Student: The target is Darcynin 1, from Pseudomonadota: MNLMHKFTIFMLLTATPAWLRLSRPERNRIAGETLTGALAGLDVTHQHFDAEAFCGVCSDVAVFETDDLGAYYCVIERLRDTAIFREPYFEVVQIIPAIGDGFRQFEDREAPYAA

The starting nanobody, numbered sequentially, is: QVQLQESGGGLVQAGGSLRLSCAASERTLSKYAIGWFRQGPGKEREFAAAISWNGGTTYYADSVKGRFTISRDNDKNTVYLQMNSLKPDDTAVYYCAASKILNLWLSPREKAYAYWGQGTQVTVSS

Predicted starting complex, target first:
Amino acid sequence: MNLMHKFTIFMLLTATPAWLRLSRPERNRIAGETLTGALAGLDVTHQHFDAEAFCGVCSDVAVFETDDLGAYYCVIERLRDTAIFREPYFEVVQIIPAIGDGFRQFEDREAPYAA
Amino acid sequence: QVQLQESGGGLVQAGGSLRLSCAASERTLSKYAIGWFRQGPGKEREFAAAISWNGGTTYYADSVKGRFTISRDNDKNTVYLQMNSLKPDDTAVYYCAASKILNLWLSPREKAYAYWGQGTQVTVSS
């Protein structure tokens, strides 16, 4: 039986004025170097979403996916020491961990025992 | 860890075409942004093309723009590099690579790619 929990962690972020003063090439360089370093050797993916036009509580959403919360923890430890959070360029509004299709996965596990 | 396998390399005359494929054996490539890199004889490895995780954005090096087309077929778990109008300068080992960073704006940066195939040789004769 292969019980594999894929966690999706939504990190709601607000960009600071310091970030907004940077040029686009500078933003891309800082984000790229930061994420590459934070994710190195860890089985965690990252995706960024622009939220400012749609959301009153945050400007950006970072989404991390992994089946290993320990790996996610290491990513966060690495990130907290980067310019992203030290300047800071972004502030964390909220972190929402979730499991996609969790109830479906639960039902699949229960099926052999339900009869 | 994802394992990538390139195929489709070979010998072709200048002006010809080849189609390279990149497949993952155990994981869905749709989880990753995919790039193609190449290394010619005695040269450093260089970026050729990249495609976002959902196929919505592509990016090409100037040296291949207009001649190469990157695409993905997520149902077949495969990314393709169609290479047309090939030149002797296109001779290289071509590497497929996958990035855990899903937004494409990092595409030219080799360091952004965590998983690499073993490469497939493309040789373009005069």
């Amino acid at each position: 039986m292969n019980l594999m929990h894929k966690f999706t962690i939504f990190m709601l972020l607000t960009a600071t004025p310091a970030w907004l003063r940077l040029s686009r090439p500078e933003r891309n360089r800082i984000a790229g170097e930061t994420l590459t370093g934070a994710l190195a050797g860890l089985d965690v993916t990252h995706q960024h979403f622009d939220a400012e036009a749609f959301c009153g509580v945050c400007s950006d959403v970072a989404v991390f996916e992994t089946d290993d919360l320990g790996a996610y923890y290491c990513v966060i430890e690495r990130l907290r020491d980067t310019a992203i959070f030290r300047e800071p360029y972004f502030e964390v509004v909220q972190i929402i961990p979730a499991i996609g299709d969790g109830f479906r996965q639960f039902e699949d596990r229960e099926a052999p025992y339900a009869a | 860890q994802v394992q990538l396998q390139e195929s489709g390399g070979g010998l072709v005359q200048a002006g010809g075409s080849l189609r390279l494929s990149c497949a993952a054996s155990e994981r869905t490539l749709s989880k990753y942004a995919i790039g193609w890199f190449r290394q010619g004889p005695g040269k450093e490895r260089e970026f050729a093309a990249a495609i976002s995780w959902n196929g919505g954005t592509t990016y090409y090096a100037d040296s291949v723009k207009g001649r190469f087309t990157i695409s993905r077929d997520n149902d077949k778990n495969t990314v393709y590099l169609q290479m047309n109008s090939l030149k002797p300068d296109d001779t290289a080992v071509y590497y497929c690579a996958a990035s855990k960073i899903l937004n494409l704006w990092l595409s030219p940066r080799e360091k952004a790619y965590a998983y690499w195939g073993q490469g497939t040789q493309v040789t373009v004769s005069s």

Tutor: All the structures and changes in binding here are predictions, not measurements.

Student: What does the step L106I/R109N/Y115Q do to the nanobody?

Tutor: It scores far below the starting design, which remains the incumbent. All three swaps are in CDR3. Before them, L106 rests on the target's helix at G32, R109 grazes that helix, and Y115 has no consistent contact. The variant has no reliable pose, and no single swap can be blamed.

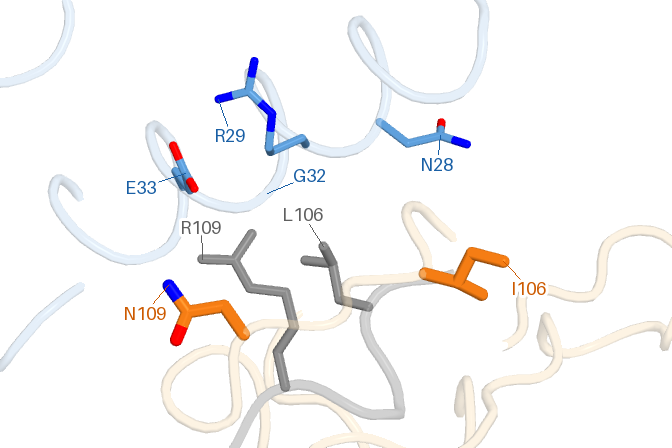
L106I and R109N near target N28, R29, G32 and E33, with old side chains gray, new ones orange and target residues blue. Dashes in these pictures mark polar contacts in a single prediction; some don't hold up in repeat predictions, and the text doesn't count them.

Student: And L102T, also in CDR3?

Tutor: That scores above the incumbent and replaces it. Leucine lies against target Q47 and forms a backbone hydrogen bond with target H46. Threonine keeps that bond, hydrogen-bonds to Q47 and packs against target T45. A small, branched side chain with a hydroxyl plausibly suits this polar strand. Binder K31 also gains a salt bridge to target D43.

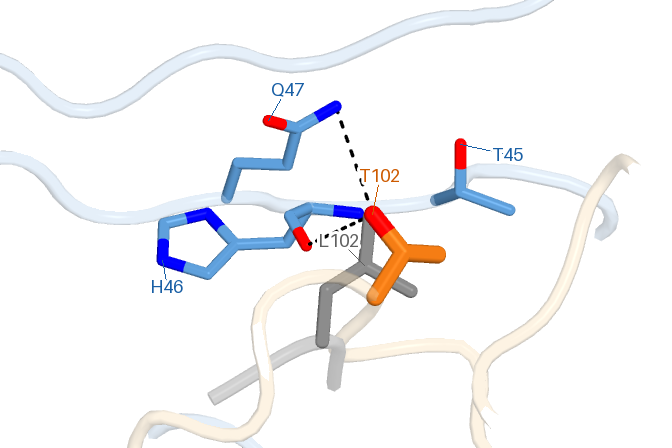
L102T beside target T45, H46 and Q47.

Student: With T102 in place, what about L29I/N103S/W105F?

Tutor: The result is far below the incumbent, with no dependable pose. Binder L29, in CDR1, has no regular contact, but the other two positions do. N103 touches target Q47 and hydrogen-bonds to the backbone of target H48. W105 spans target A31, L35 and H48, hydrogen-bonding to the last. Either swap could disturb that arrangement.

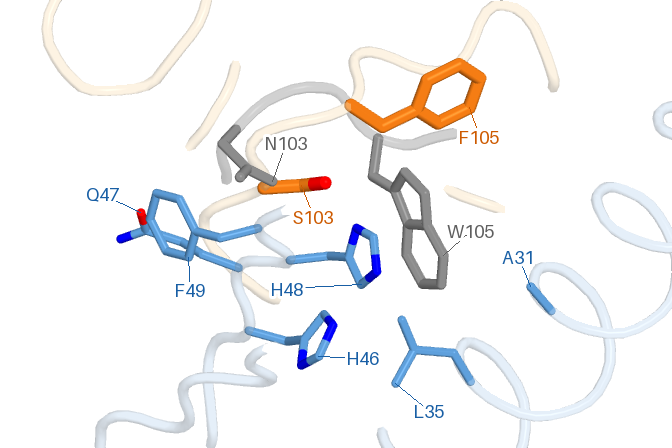
W105F and N103S overlaid on the earlier pose, near target A31, L35, Q47 and H48.

Student: What does N103G do by itself?

Tutor: It lands far below the incumbent, and its placement is uncertain. Glycine has no side chain to reach the target's H48 backbone or lie against Q47, and it makes the loop more flexible. Both effects could contribute.

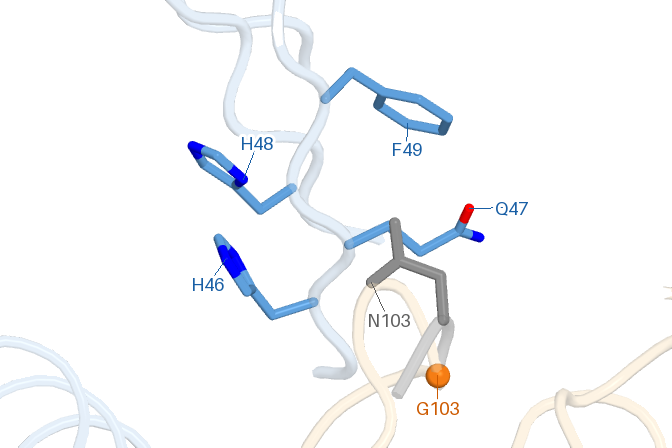
N103G overlaid on the earlier pose, beside target H46, Q47, H48 and F49.

Student: How does W105N fare?

Tutor: Far below the incumbent, again without a trustworthy pose. Asparagine can form hydrogen bonds, but it probably cannot replace the broad ring that covers target A31 and L35 while reaching H48.

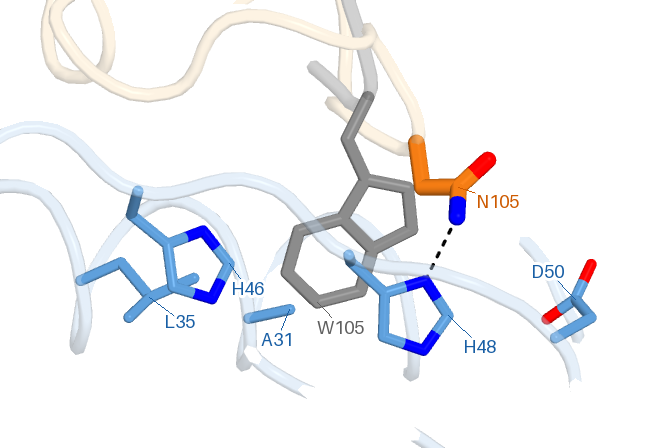
W105N near target A31, L35, H46, H48 and D50.

Student: And W105A?

Tutor: Alanine also scores far below, with no settled pose. It is nonpolar, but its methyl group would leave most of the tryptophan's space empty. That suggests bulk matters between the target's helix and strand.

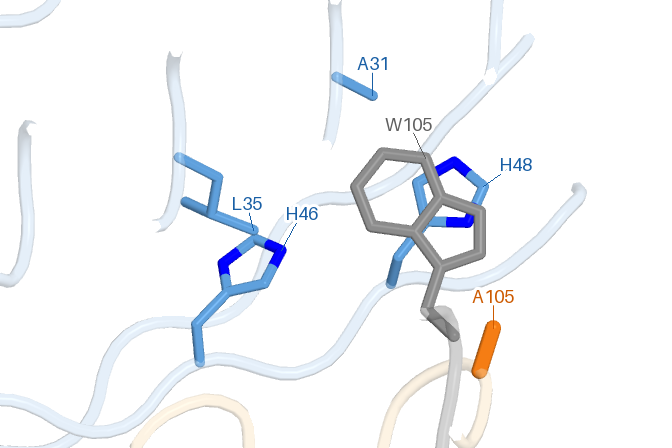
W105A overlaid on the earlier pose, near target A31, L35, H46 and H48.

Student: What comes of I101L/T102N/K111N?

Tutor: This step falls far below the incumbent. Binder I101 sits against target L35 and H46, T102 runs along the target's strand, and K111 only brushes target T36. The swaps reshape neighboring interface positions and remove a charge, but without a reliable pose I cannot separate their effects.

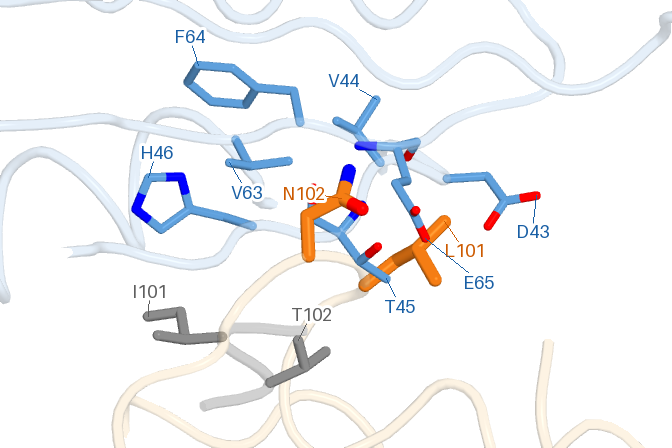
T102N and I101L overlaid on the earlier pose, near target V44, T45 and H46.

Student: What about K31R/L106M/R109E?

Tutor: It scores about level with the incumbent, so it is not carried forward. In CDR1, arginine preserves lysine's salt bridge to target D43. Methionine at 106 trades leucine's contact with target A31 for G32 and T36. Position 109 goes from skimming target R29 to having no consistent partner. These positions seem tolerant, though opposing effects could cancel.

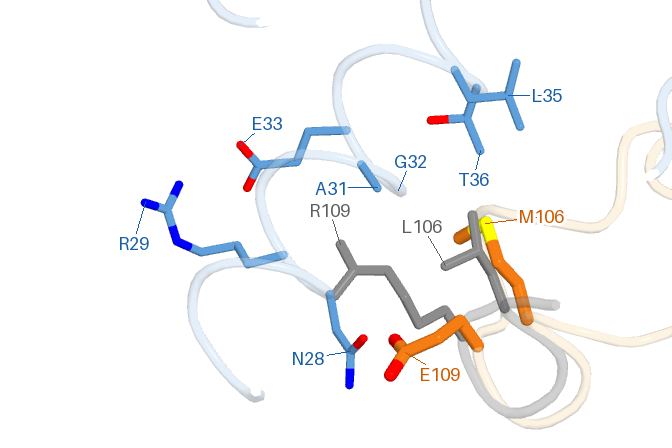
L106M and R109E along the target helix, including R29, A31, G32 and T36.

Student: Suppose the only swap is I101L.

Tutor: Then the design scores far below the incumbent and has no convincing pose. Leucine is as large and about as hydrophobic as isoleucine, but branches farther from the backbone. The fit against target L35 and H46 apparently depends on shape. This swap alone could account for the earlier drop with I101L/T102N/K111N.

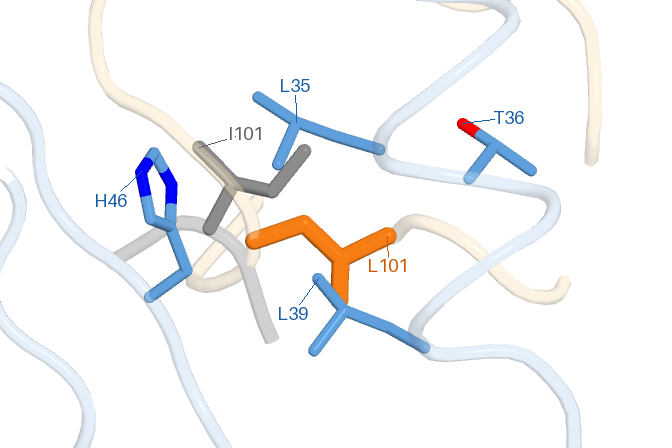
I101L near target L35, T36, L39 and H46.

Student: What happens with T102S?

Tutor: Serine scores below threonine, which stays. The backbone bond to target H46 survives, but the packing on target T45 goes, and the hydrogen bond to Q47 becomes a simple contact. Elsewhere, binder K31 switches its salt bridge from target D43 to E65, and binder R27 approaches the similarly charged target K6. Threonine's methyl group may help hold the binder in position.

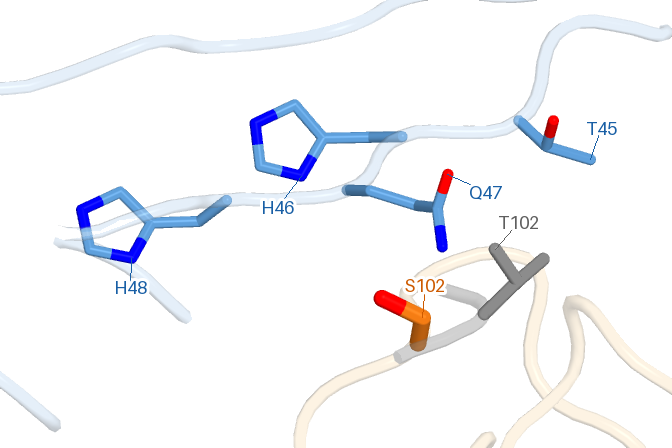
T102S beside target T45, H46, Q47 and H48.

Student: How about Y32S/W105Q/L106Q?

Tutor: That comes out far below the incumbent, with no clear pose. Binder Y32, in CDR1, only lightly touches target D43 and T45, whereas W105 and L106 both lie against target A31. Making those two polar probably suits the hydrophobic helix face poorly, though the swaps are not separated here.

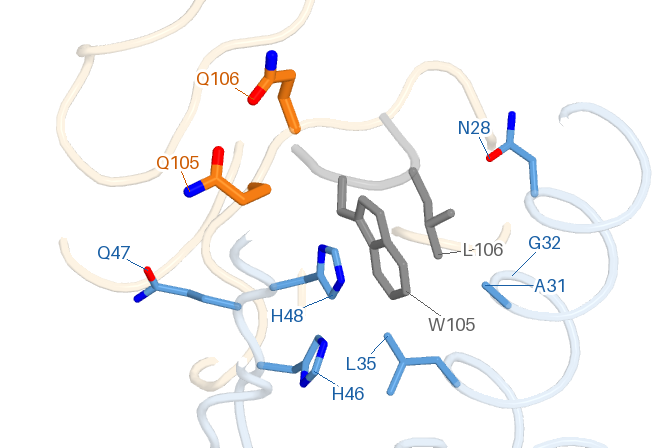
W105Q and L106Q overlaid on the earlier pose, near target A31, G32, L35 and H48.

Student: And L104Y, in CDR3?

Tutor: It scores above the incumbent and takes over. Leucine has no steady contact, while tyrosine packs against target H48 and D50 and hydrogen-bonds to D50. A ring tipped with a hydroxyl seems well suited to reaching farther along this polar strand. Binder W53, in CDR2, now touches and hydrogen-bonds to target Q47, as T102 gives up its own bond there. Binder W105 also reaches target N28.

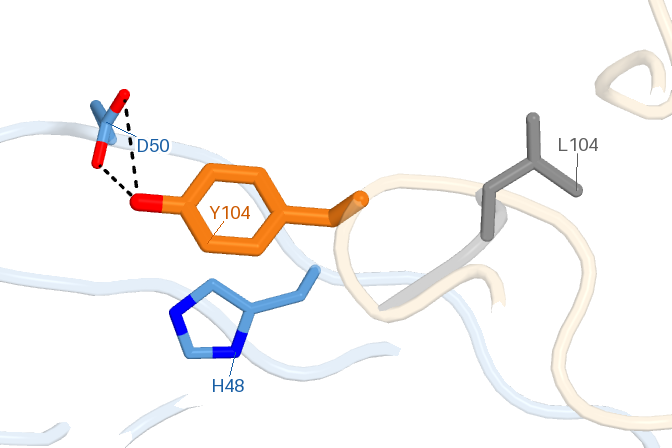
L104Y beside target H48 and D50, with the old binder overlaid on the new pose.

Student: On the design with T102 and Y104, what does K100P/I101V/T102N do?

Tutor: It drops far below the incumbent, and no pose is dependable. Binder K100 hydrogen-bonds to the backbones of target L39, L42 and H46, and lies against L39 and T45. Proline has neither lysine's amino group nor a backbone NH to donate. Valine also shortens the side chain facing target L35, and asparagine changes the one beside T45, so the cause may be shared.

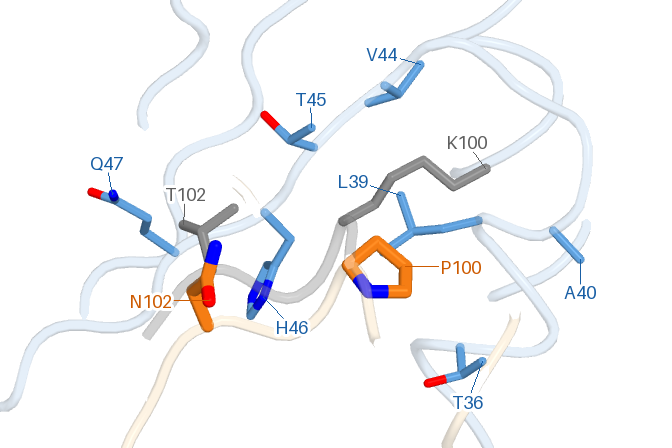
K100P and T102N near target L39, V44, T45, H46 and Q47.

Student: What about W105F alone?

Tutor: It scores far below the incumbent, without a reliable pose. Tryptophan now touches target W19, N28, A31, L35 and H48. The smaller phenylalanine ring may cover too little of that patch to anchor this particular design.

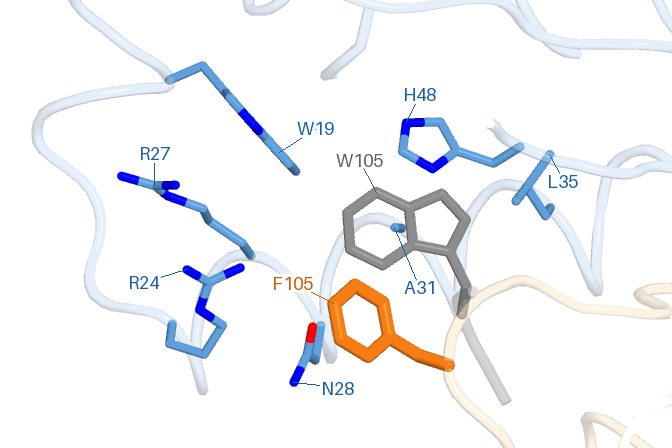
W105F near target W19, N28, A31, L35 and H48.

Student: And W105F/S107L/R109E?

Tutor: Together they score above the incumbent, and all three are carried forward. F105 keeps tryptophan's contacts with target W19, A31, L35 and H48, losing N28. Where S107 has no lasting contact, leucine rests on target G32 and E33. Glycine leaves the helix surface open, so this added packing may compensate for the smaller ring. E109 sits near target E33, a like-charge pairing that offers no obvious benefit, whereas R109 has no steady partner. Since W105F alone scores far below, its companions evidently matter, but neither is isolated.

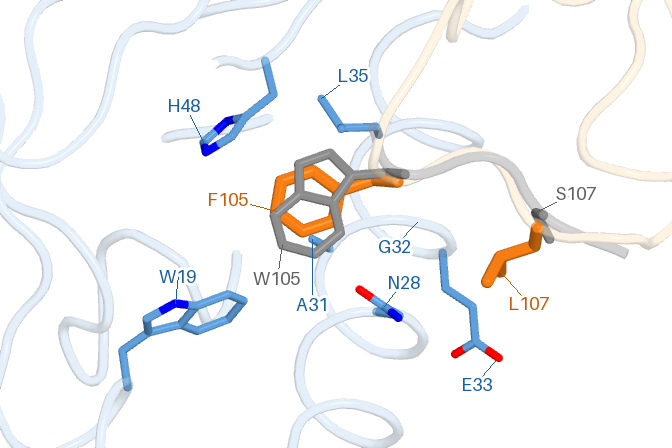
W105F and S107L near target W19, A31, G32, E33, L35 and H48.

Student: From there, how does F105L do?

Tutor: Leucine scores far below phenylalanine. It touches target N28 and A31 but no longer W19, L35 or H48. Binder Y104 also loses target D50, and binder W53 loses target Q47. An aromatic ring at 105 seems to help seat the neighboring side chains as well.

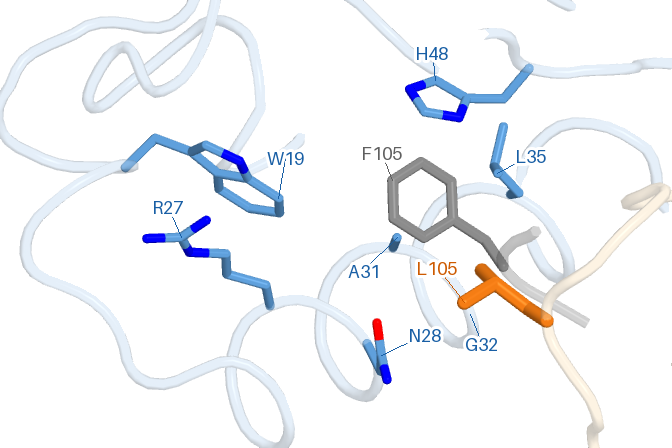
F105L near target W19, N28, A31, L35 and H48.

Student: What is the outcome of N103S/Y104K/A112V?

Tutor: Far below the incumbent, with an uncertain pose. Serine shortens the side chain that reaches the target's H48 backbone. Lysine could in principle pair with target D50, but lacks the ring that lies on H48. Binder A112 hardly touches target T36. The strand-facing swaps are the likelier causes, though that is an inference.

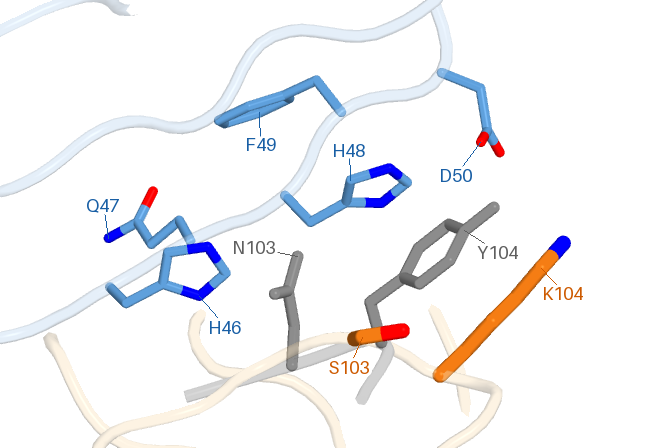
Y104K and N103S beside target Q47, H48, F49 and D50.

Student: And N103D?

Tutor: Aspartate scores far below asparagine and yields no reliable pose. Their shapes are nearly identical, but aspartate is charged and its side chain cannot donate a hydrogen bond. Together with N103G, this suggests that the amide donates to the backbone carbonyl of target H48.

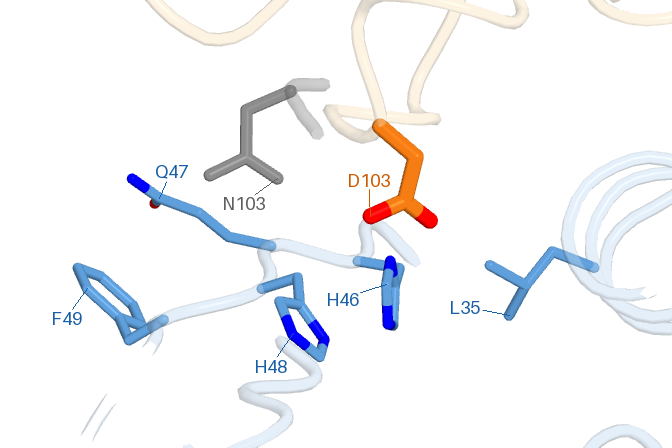
N103D beside target H46, Q47, H48 and F49.

Student: Which design is best overall?

Tutor: The one carrying L102T/L104Y/W105F/S107L/R109E. It scores far above the start, and its predicted interface is confident. Its sequence is: QVQLQESGGGLVQAGGSLRLSCAASERTLSKYAIGWFRQGPGKEREFAAAISWNGGTTYYADSVKGRFTISRDNDKNTVYLQMNSLKPDDTAVYYCAASKITNYFLLPEEKAYAYWGQGTQVTVSS

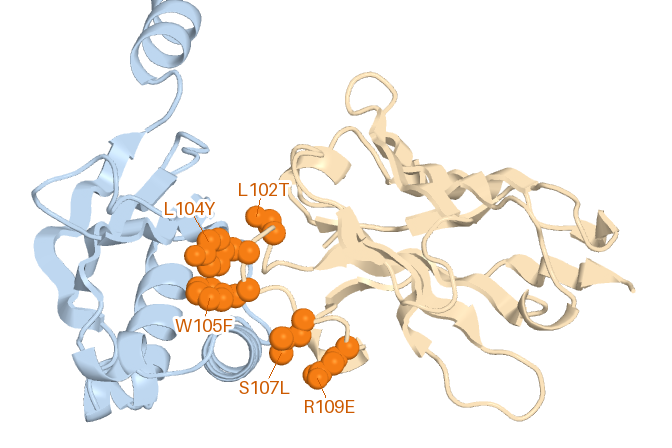
The whole final complex, with the target pale blue, the binder pale orange and side chains that differ from the start as orange spheres.

Student: So what does this target want from a binder?

Tutor: The predictions favor a CDR3 that pairs with the target's T45 to D50 strand while covering the neighboring helix. Along the strand, they favor threonine at binder position 102, a neutral amide at 103 for the H48 backbone, and tyrosine at 104 to reach D50. Binder K100 bonds to the target's backbone at L39, L42 and H46, although it is never swapped alone.

Against the helix, they favor isoleucine at 101, facing target L35, and an aromatic ring at 105, amid target W19, A31, L35 and H48. Phenylalanine serves there only in the design that also has L107 and E109, with L107 covering target G32 and E33. Around the edges, binder Y32 touches target T45, binder W53 touches target Q47, and binder K111 forms a salt bridge with target E33.

The swaps to avoid are leucine at 101, serine at 102, glycine or aspartate at 103, and small or nonaromatic side chains at 105. Even a conservative swap in this stretch can sharply weaken predicted binding.